Nanobody side-chain changes against a DUF1579 domain-containing protein

The target, a DUF1579 domain-containing protein from Actinomycetes (possibly a single domain of it): MTEQITDEQSTDGRGDFDFFFGRWHGAVRKLADVSDRDCTEWVEFEASCDCAPILDGLGNFETAIMRPGGEAVAGATLRLFDPTSRTWRIWWMSTRLPGVLDTPVEGRFEGDRGVFEGPDEFHGKPILVRYEWDLLGADKVRWAQRFSWDDGATWDDLNWTTIWTRLP

The starting nanobody (VHH): QLQLQESGPGLVKPSETLSLTCTVSGGSISDERTLWSWIRQPPGKGLEWIGHIFRSTYTNYNPSLKNRVTISVDTSKNQFSLKLSSVTAADTAVYYCAREHATNPFSYSRGQGTLVTVSS

The predicted pose of the binder on its target:
Amino acid sequence: MTEQITDEQSTDGRGDFDFFFGRWHGAVRKLADVSDRDCTEWVEFEASCDCAPILDGLGNFETAIMRPGGEAVAGATLRLFDPTSRTWRIWWMSTRLPGVLDTPVEGRFEGDRGVFEGPDEFHGKPILVRYEWDLLGADKVRWAQRFSWDDGATWDDLNWTTIWTRLP
Amino acid sequence: QLQLQESGPGLVKPSETLSLTCTVSGGSISDERTLWSWIRQPPGKGLEWIGHIFRSTYTNYNPSLKNRVTISVDTSKNQFSLKLSSVTAADTAVYYCAREHATNPFSYSRGQGTLVTVSS
């Protein structure tokens, strides 16, 4: 009798981030200046995070520590699922910008790959930001960031990767 | 194009205050999405974040340095500055001012850098 409603809810995409619940170690590699299209210098640092469901699975909340020069920086990510659009909105916040919640990226998973996009700018020059998730296994995932400088025509600017490995 | 230029003395005596200024051109010091940062590189070591100032008033400092650091803004000159008090030889480094984007952190558009030597 109620199985039809339960089955539809279980396949609408609200489970897309269930793989990420728990604790993770991150190996970060990022371009030193993502706003400089000629930059060739890369930096590497460690991160850790803990992700848990909220709102009966309509969202999740991640707390993170990143160590870009060895000093800890606290961050957080809020992810909310909209069952009407069947998409997620994702907000980033950190101790480096207290009290501010900016424009989210929006997108969804298709299979083992998630793509999320939103607008941003550097000194009045508009860009599009893309986050990419690739599920590599139960205990290993990749997150990546790209920019488009031409309103989505090309996405060659891969400037950040984090390899997340699950912690016990 | 955004450009950042450090200025200040290249030689500072121990126990004195290191004082540097960054002049911003091609952009506004009042930009609401920009963190204006100081970083340094001691000889033979990696980059060390010193701190930043946001919206002319909100500062955040490296905990290991915070008792000795002040970062401030002069909007009339489109500049921000670093004061590091009670310096020792360990504070000898190349000092950079930098721009950090609020929504994509740890990305620095930085100046050429200026060597500051702490020596008697």

Numbering runs sequentially along each chain, with no antibody scheme. Every structure and binding effect here is computed, and none is measured.

The target site spans strands bearing nonpolar side chains, including Phe45, Met66, Val73, Trp92, Phe122, Phe147 and Trp160, and loops bearing Asp33, Ser35, Arg96 and Leu97. The nanobody meets it mainly through CDR3, with further contacts from CDR1, CDR2 and the framework. Each variant is built on and compared with the reference, meaning the best design so far. All changes are in the nanobody.

Phe106→Glu, in CDR3, is expected to hurt. The original ring lies against target Phe45, Met66, Pro68, Val73 and Arg96, while its backbone hydrogen-bonds to Lys30. The variant cannot be placed reliably, but burying a carboxylate among mostly nonpolar groups is a likely cost.

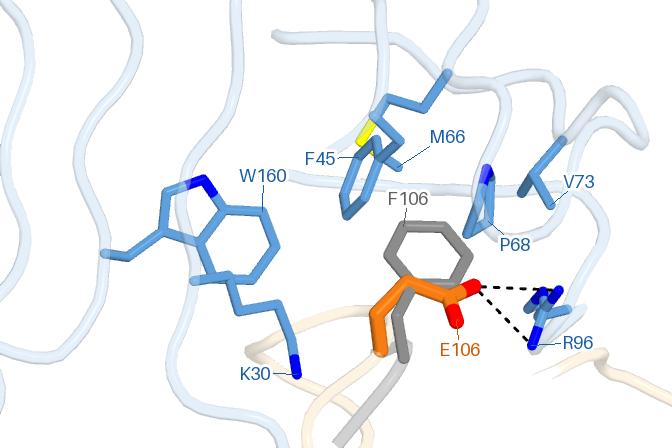
Phe106→Glu near target Phe45, Met66, Pro68 and Val73, with the old side chain gray, the new one orange and target residues blue. In every panel, a dashed line is a polar contact in that particular model; the text follows the consensus of the predictions, so the two can differ.

With Tyr108→Lys + Ser109→Phe, further along CDR3, computed binding goes down. In the reference, Tyr108 shares a main-chain hydrogen bond with target Ala32 and also bonds to Arg96, while Ser109 hydrogen-bonds to target Asp33. No dependable pose emerges. Lysine could repel the arginine and phenylalanine has no hydroxyl to offer the aspartate, so either change could be responsible.

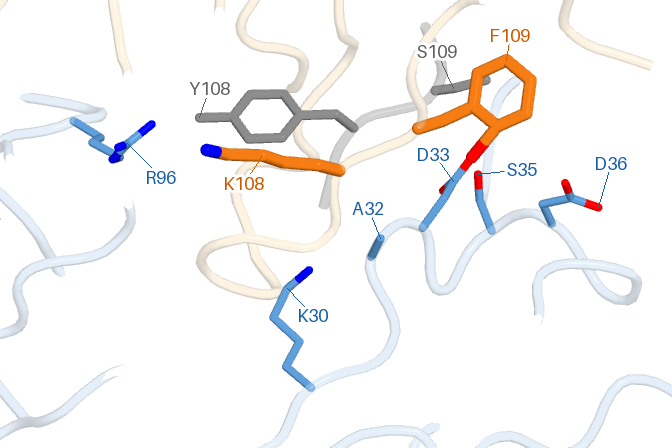
Tyr108→Lys + Ser109→Phe with target Ala32, Asp33 and Arg96.

His101→Ile + Asn104→Gln, both in CDR3, raises predicted affinity and becomes the reference. His101 hydrogen-bonds to the backbone of target Glu121 and touches Phe122. Isoleucine gives up that bond and rests against target Ser35 and Phe122. Glutamine keeps the asparagine's contact with target Val34 and its hydrogen bond to Gln145, and, being a methylene longer, also reaches Phe122 and Phe147. Elsewhere, nanobody His52 loses its bond to the target Arg96 backbone, and Ser107 its packing against target Val34. Fuller packing around the aromatic rings plausibly outweighs these losses, though neither change is tested alone.

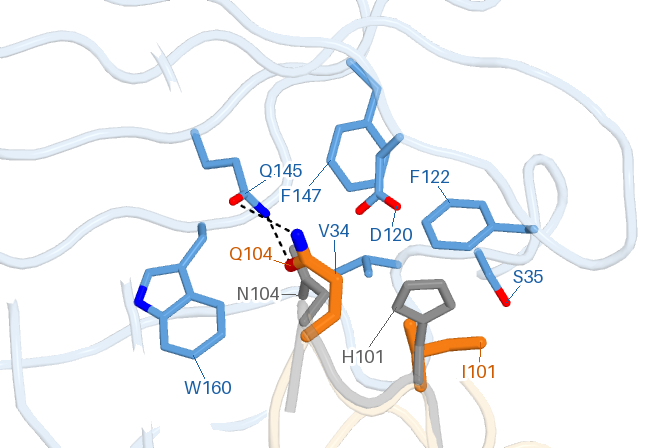
His101→Ile + Asn104→Gln with target Val34, Ser35, Phe122, Gln145 and Phe147.

The CDR3 pair Pro105→Leu + Tyr108→His underperforms in silico. Pro105 sits against target Trp92 and Trp160, and Tyr108 hydrogen-bonds to target Arg96. The new contacts are uncertain. Removing proline may loosen the loop, or the shorter histidine may fail to reach the arginine.

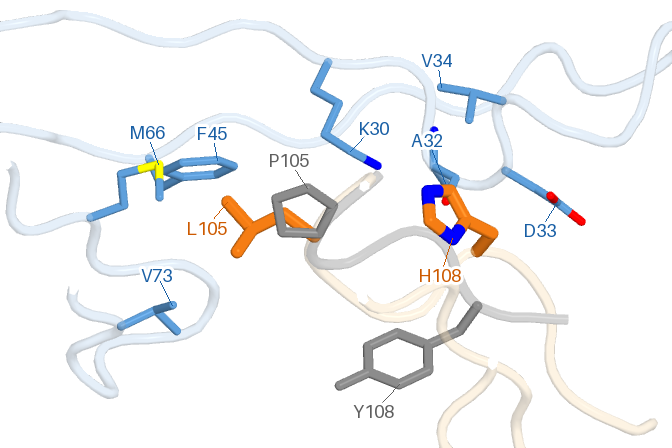
Pro105→Leu + Tyr108→His with target Lys30, Ala32, Val34 and Phe45.

For Leu35→Phe + Ser107→Thr, the modelled interaction gets weaker. Leu35, in CDR1, leans on target Arg96. Ser107, in CDR3, touches target Asp33 and hydrogen-bonds to Lys30 and the Val34 backbone. Both replacements add bulk and may crowd these partners, but there is no trustworthy structure to check that against.

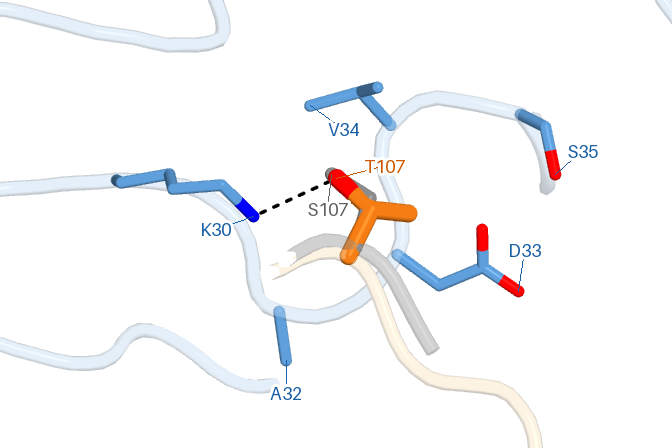
Ser107→Thr with target Lys30, Asp33 and Val34.

Thr34→Tyr + Leu35→Phe, both in CDR1, lowers predicted affinity. Thr34 has no consistent target partner, Leu35 contacts target Arg96, and the variant's placement is unresolved. Nanobody Phe35 is common to this variant and the previous one, which makes it a suspect without isolating it.

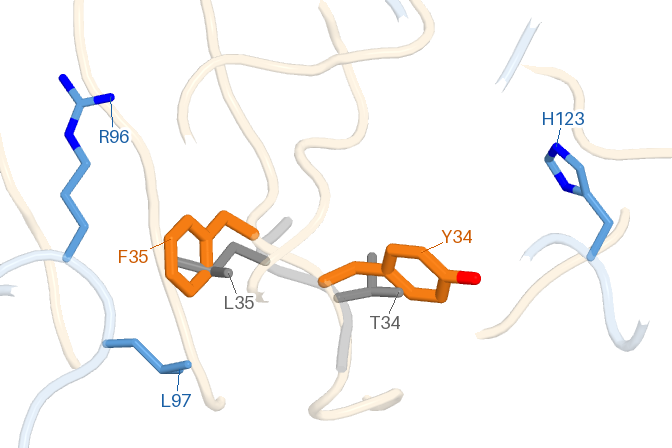
Thr34→Tyr + Leu35→Phe with target Arg96, Leu97 and His123.

Phe54→Tyr, in CDR2, is expected to help and is carried forward. Either ring lies against target Leu97, and the added hydroxyl has no evident partner. Elsewhere, nanobody His52 regains its bond to the target Arg96 backbone, Thr103 packs against target Asp120, and framework Glu48 comes near the like-charged target Glu71. Nanobody Arg33 loses its salt bridge to target Asp102, and Leu35 leaves target Arg96. These mixed shifts do not clearly explain the gain.

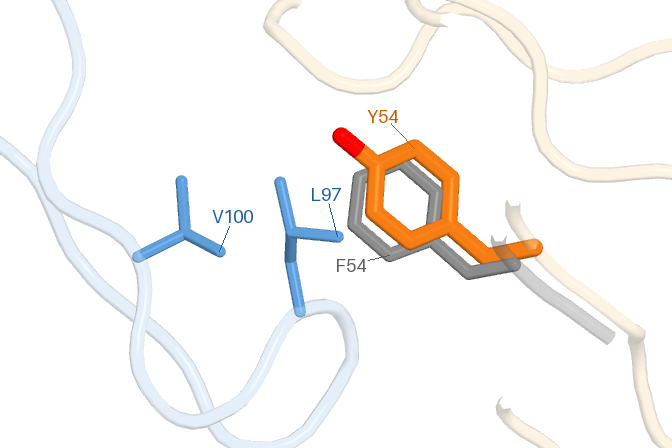
Phe54→Tyr with target Leu97 and Val100.

With Gln104→Asn + Tyr108→Ile, computed binding goes down sharply. No reliable pose is available, but shortening nanobody residue 104 presumably gives up its reach to target Phe122 and Phe147. Isoleucine at 108 could in principle keep the main-chain bond to target Ala32, yet its side chain cannot hydrogen-bond to Arg96. The share due to each change is unknown.

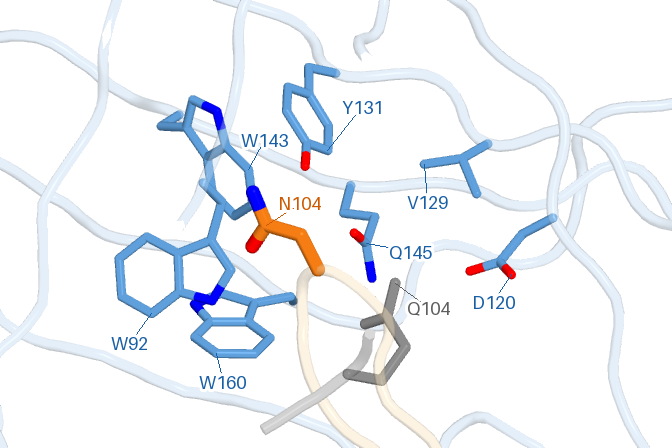
Gln104→Asn, with the variant laid onto the earlier design's pose, near target Trp92, Asp120, Gln145 and Trp160.

Pro105→Ile on its own makes the modelled interaction much weaker. Proline contacts target Trp92 and Trp160, and where isoleucine would settle is unclear. A nonpolar side chain should suit those rings, so the cost in this background may lie in loop shape, which proline restrains.

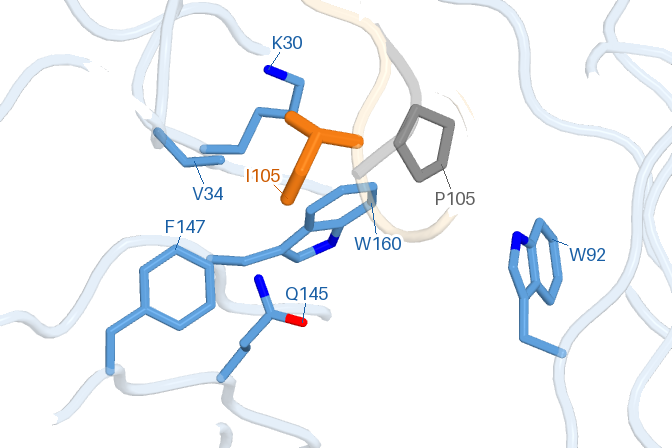
Pro105→Ile with target Trp92, Phe147 and Trp160.

Thr34→Leu outperforms the reference in silico and takes its place. Neither side chain holds a steady contact with the target, and the only other difference is a lost hydrogen bond between nanobody Arg99 and target His123. The contacts do not explain this result.

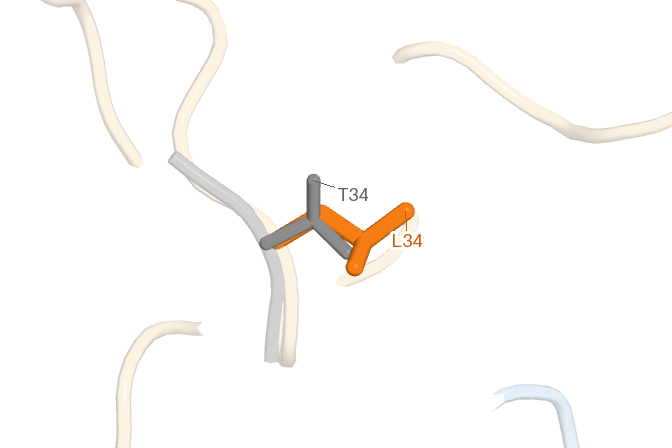
Thr34→Leu, with no target residue close enough to be drawn.

For Phe106→Trp, predicted affinity falls steeply. The backbone bond to target Lys30 survives, but tryptophan packs only against Pro68, giving up Phe45, Met66, Val73 and Arg96. The salt bridge from nanobody Arg33 to target Glu121 also goes, and nanobody Glu48 and Asn62 lose touch with target Glu71. The larger ring system apparently fits this patch poorly. Taken with the glutamate result, this suggests that both size and nonpolar character matter here.

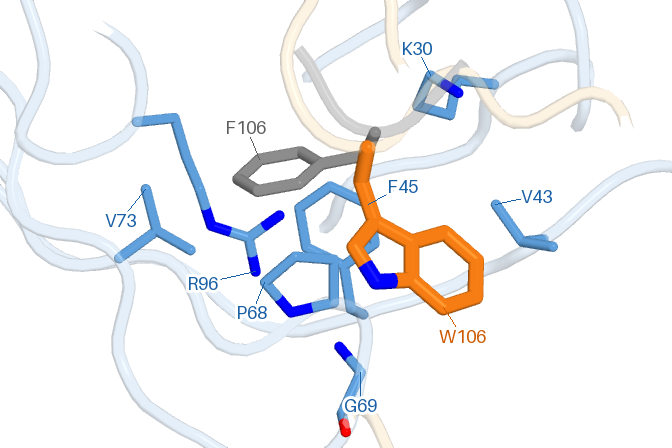
Phe106→Trp with target Lys30, Phe45, Pro68, Val73 and Arg96.

With Ala102→Met + Pro105→Ile, in CDR3, the modelled interaction gets stronger, and both changes are kept. Alanine only grazes target Leu97 and Asp102, whereas methionine packs against Leu97. Isoleucine retains proline's contacts with target Trp92 and Trp160 and adds Arg96. Nanobody Asn60 picks up target Pro98 and a bond to the Arg96 backbone, and Phe106 now also packs against target Lys30. In exchange, nanobody Glu100 loses its salt bridge to target Arg96, and Ser107 its contacts with target Asp33 and Val34.

The same isoleucine fared very poorly earlier, so its effect seems to depend on context. Met102 may help seat a loop that lacks proline, but the background now also includes Leu34, and methionine is not tested alone.

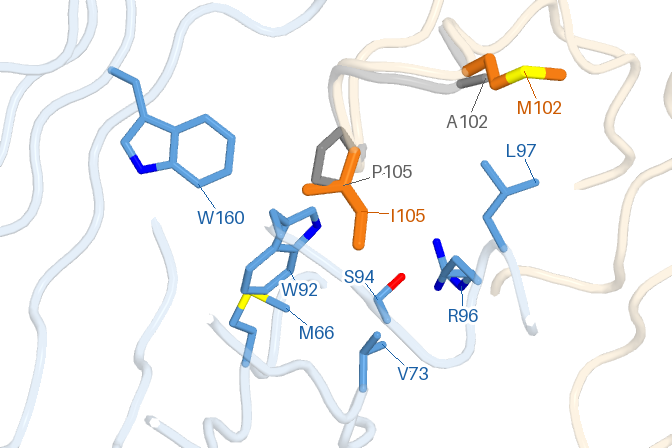
Ala102→Met + Pro105→Ile with target Trp92, Arg96, Leu97 and Trp160.

His52→Tyr, in CDR2, is expected to hurt considerably. Both rings lie against target Arg96, but the hydrogen bond moves from the backbone of Arg96 to that of Thr95. Nanobody Asn60 loses its own bond to Thr95, and Tyr54 comes off target Leu97. The longer side chain probably displaces its CDR2 neighbors. Renewed contacts from nanobody Leu35 and Glu100 to target Arg96 do not compensate, nor does Tyr58 reaching target Pro98 or Glu48 moving clear of target Glu71.

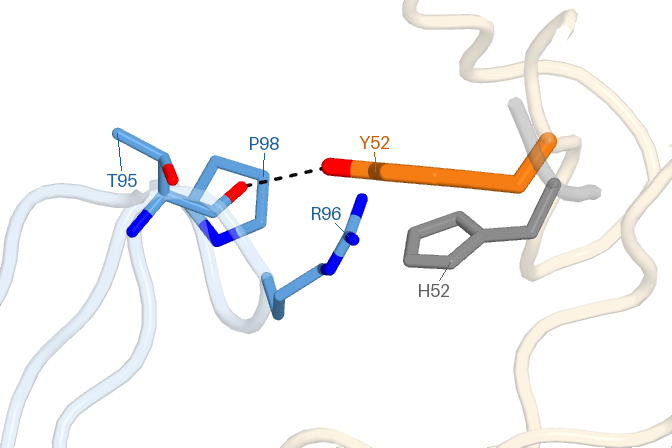
His52→Tyr with target Thr95, Arg96 and Pro98.

Arg99→Lys, in CDR3, sends computed binding far down. Arginine forms a salt bridge with target Asp33 and a hydrogen bond with Ser35. Lysine keeps the hydrogen bond and touches target His123 but loses the bridge, while nanobody Glu100 pairs with target Arg96 again. Since the charge is unchanged, the reach and geometry of the guanidinium group are probably what Asp33 requires.

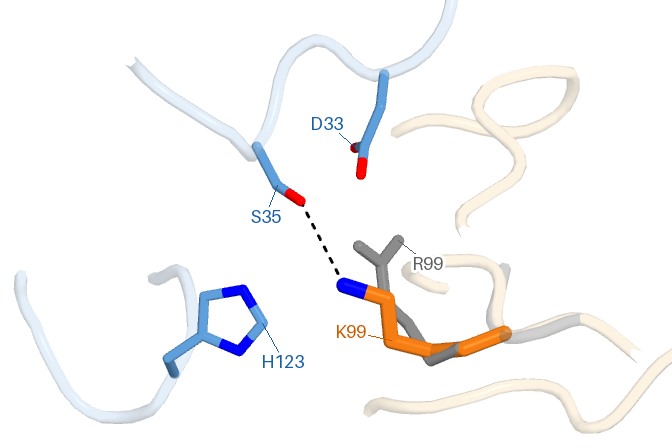
Arg99→Lys with target Asp33, Ser35 and His123.

Leu34→Tyr + Leu35→Phe underperforms by a wide margin in silico. The leucines only brush target His123 and Leu97, whereas tyrosine hydrogen-bonds to the former and phenylalanine packs against the latter. Nanobody Glu100 and Ser109 also regain their links to target Arg96 and Asp33, respectively. However, nanobody Arg33 loses its salt bridge to target Asp120, and Arg99 loses both target Asp33 and Ser35. The rings seem to win local contacts at the price of dislodging more valuable ones.

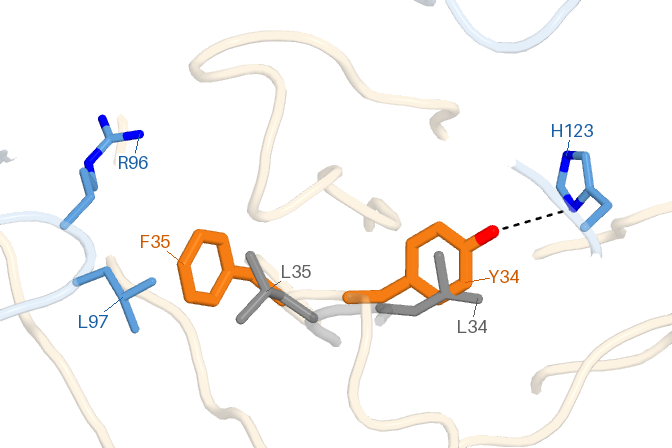
Leu34→Tyr + Leu35→Phe with target Arg96, Leu97 and His123.

The best design overall carries Thr34→Leu + Phe54→Tyr + His101→Ile + Ala102→Met + Asn104→Gln + Pro105→Ile. Its predicted binding is far better than that of the starting nanobody, and confidence in the modelled interface is moderate.

Its sequence: QLQLQESGPGLVKPSETLSLTCTVSGGSISDERLLWSWIRQPPGKGLEWIGHIYRSTYTNYNPSLKNRVTISVDTSKNQFSLKLSSVTAADTAVYYCAREIMTQIFSYSRGQGTLVTVSS

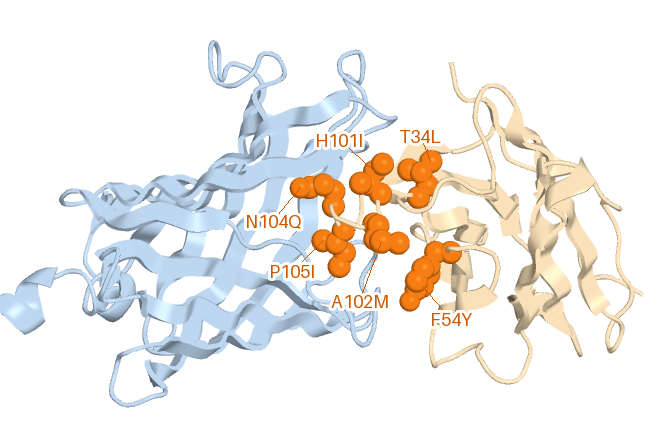
The whole final complex, with the target pale blue, the nanobody pale orange and side chains that differ from the start as orange spheres.

The predictions favor a CDR3 that covers the target's nonpolar surface with well-fitted side chains. That means phenylalanine at 106 for target Phe45, Met66 and Val73, and isoleucine at 101 together with glutamine at 104 around target Phe122, Gln145 and Phe147. Methionine at 102 and isoleucine at 105 are favored as a pair, against target Leu97, Trp92 and Trp160. Outside CDR3, leucine at 34 and tyrosine at 54 are preferred for reasons the contacts leave open.

Around that core, the models favor keeping nanobody Arg99 on target Asp33, His52 on the target Arg96 backbone and, on less direct evidence, Arg33 on target Asp120. Tyr108 also looks worth keeping, although it is only ever replaced alongside another change. They argue against glutamate or tryptophan at 106, lysine at 99, tyrosine at 52, isoleucine at 105 without its accompanying changes, and paired aromatic rings at 34 and 35.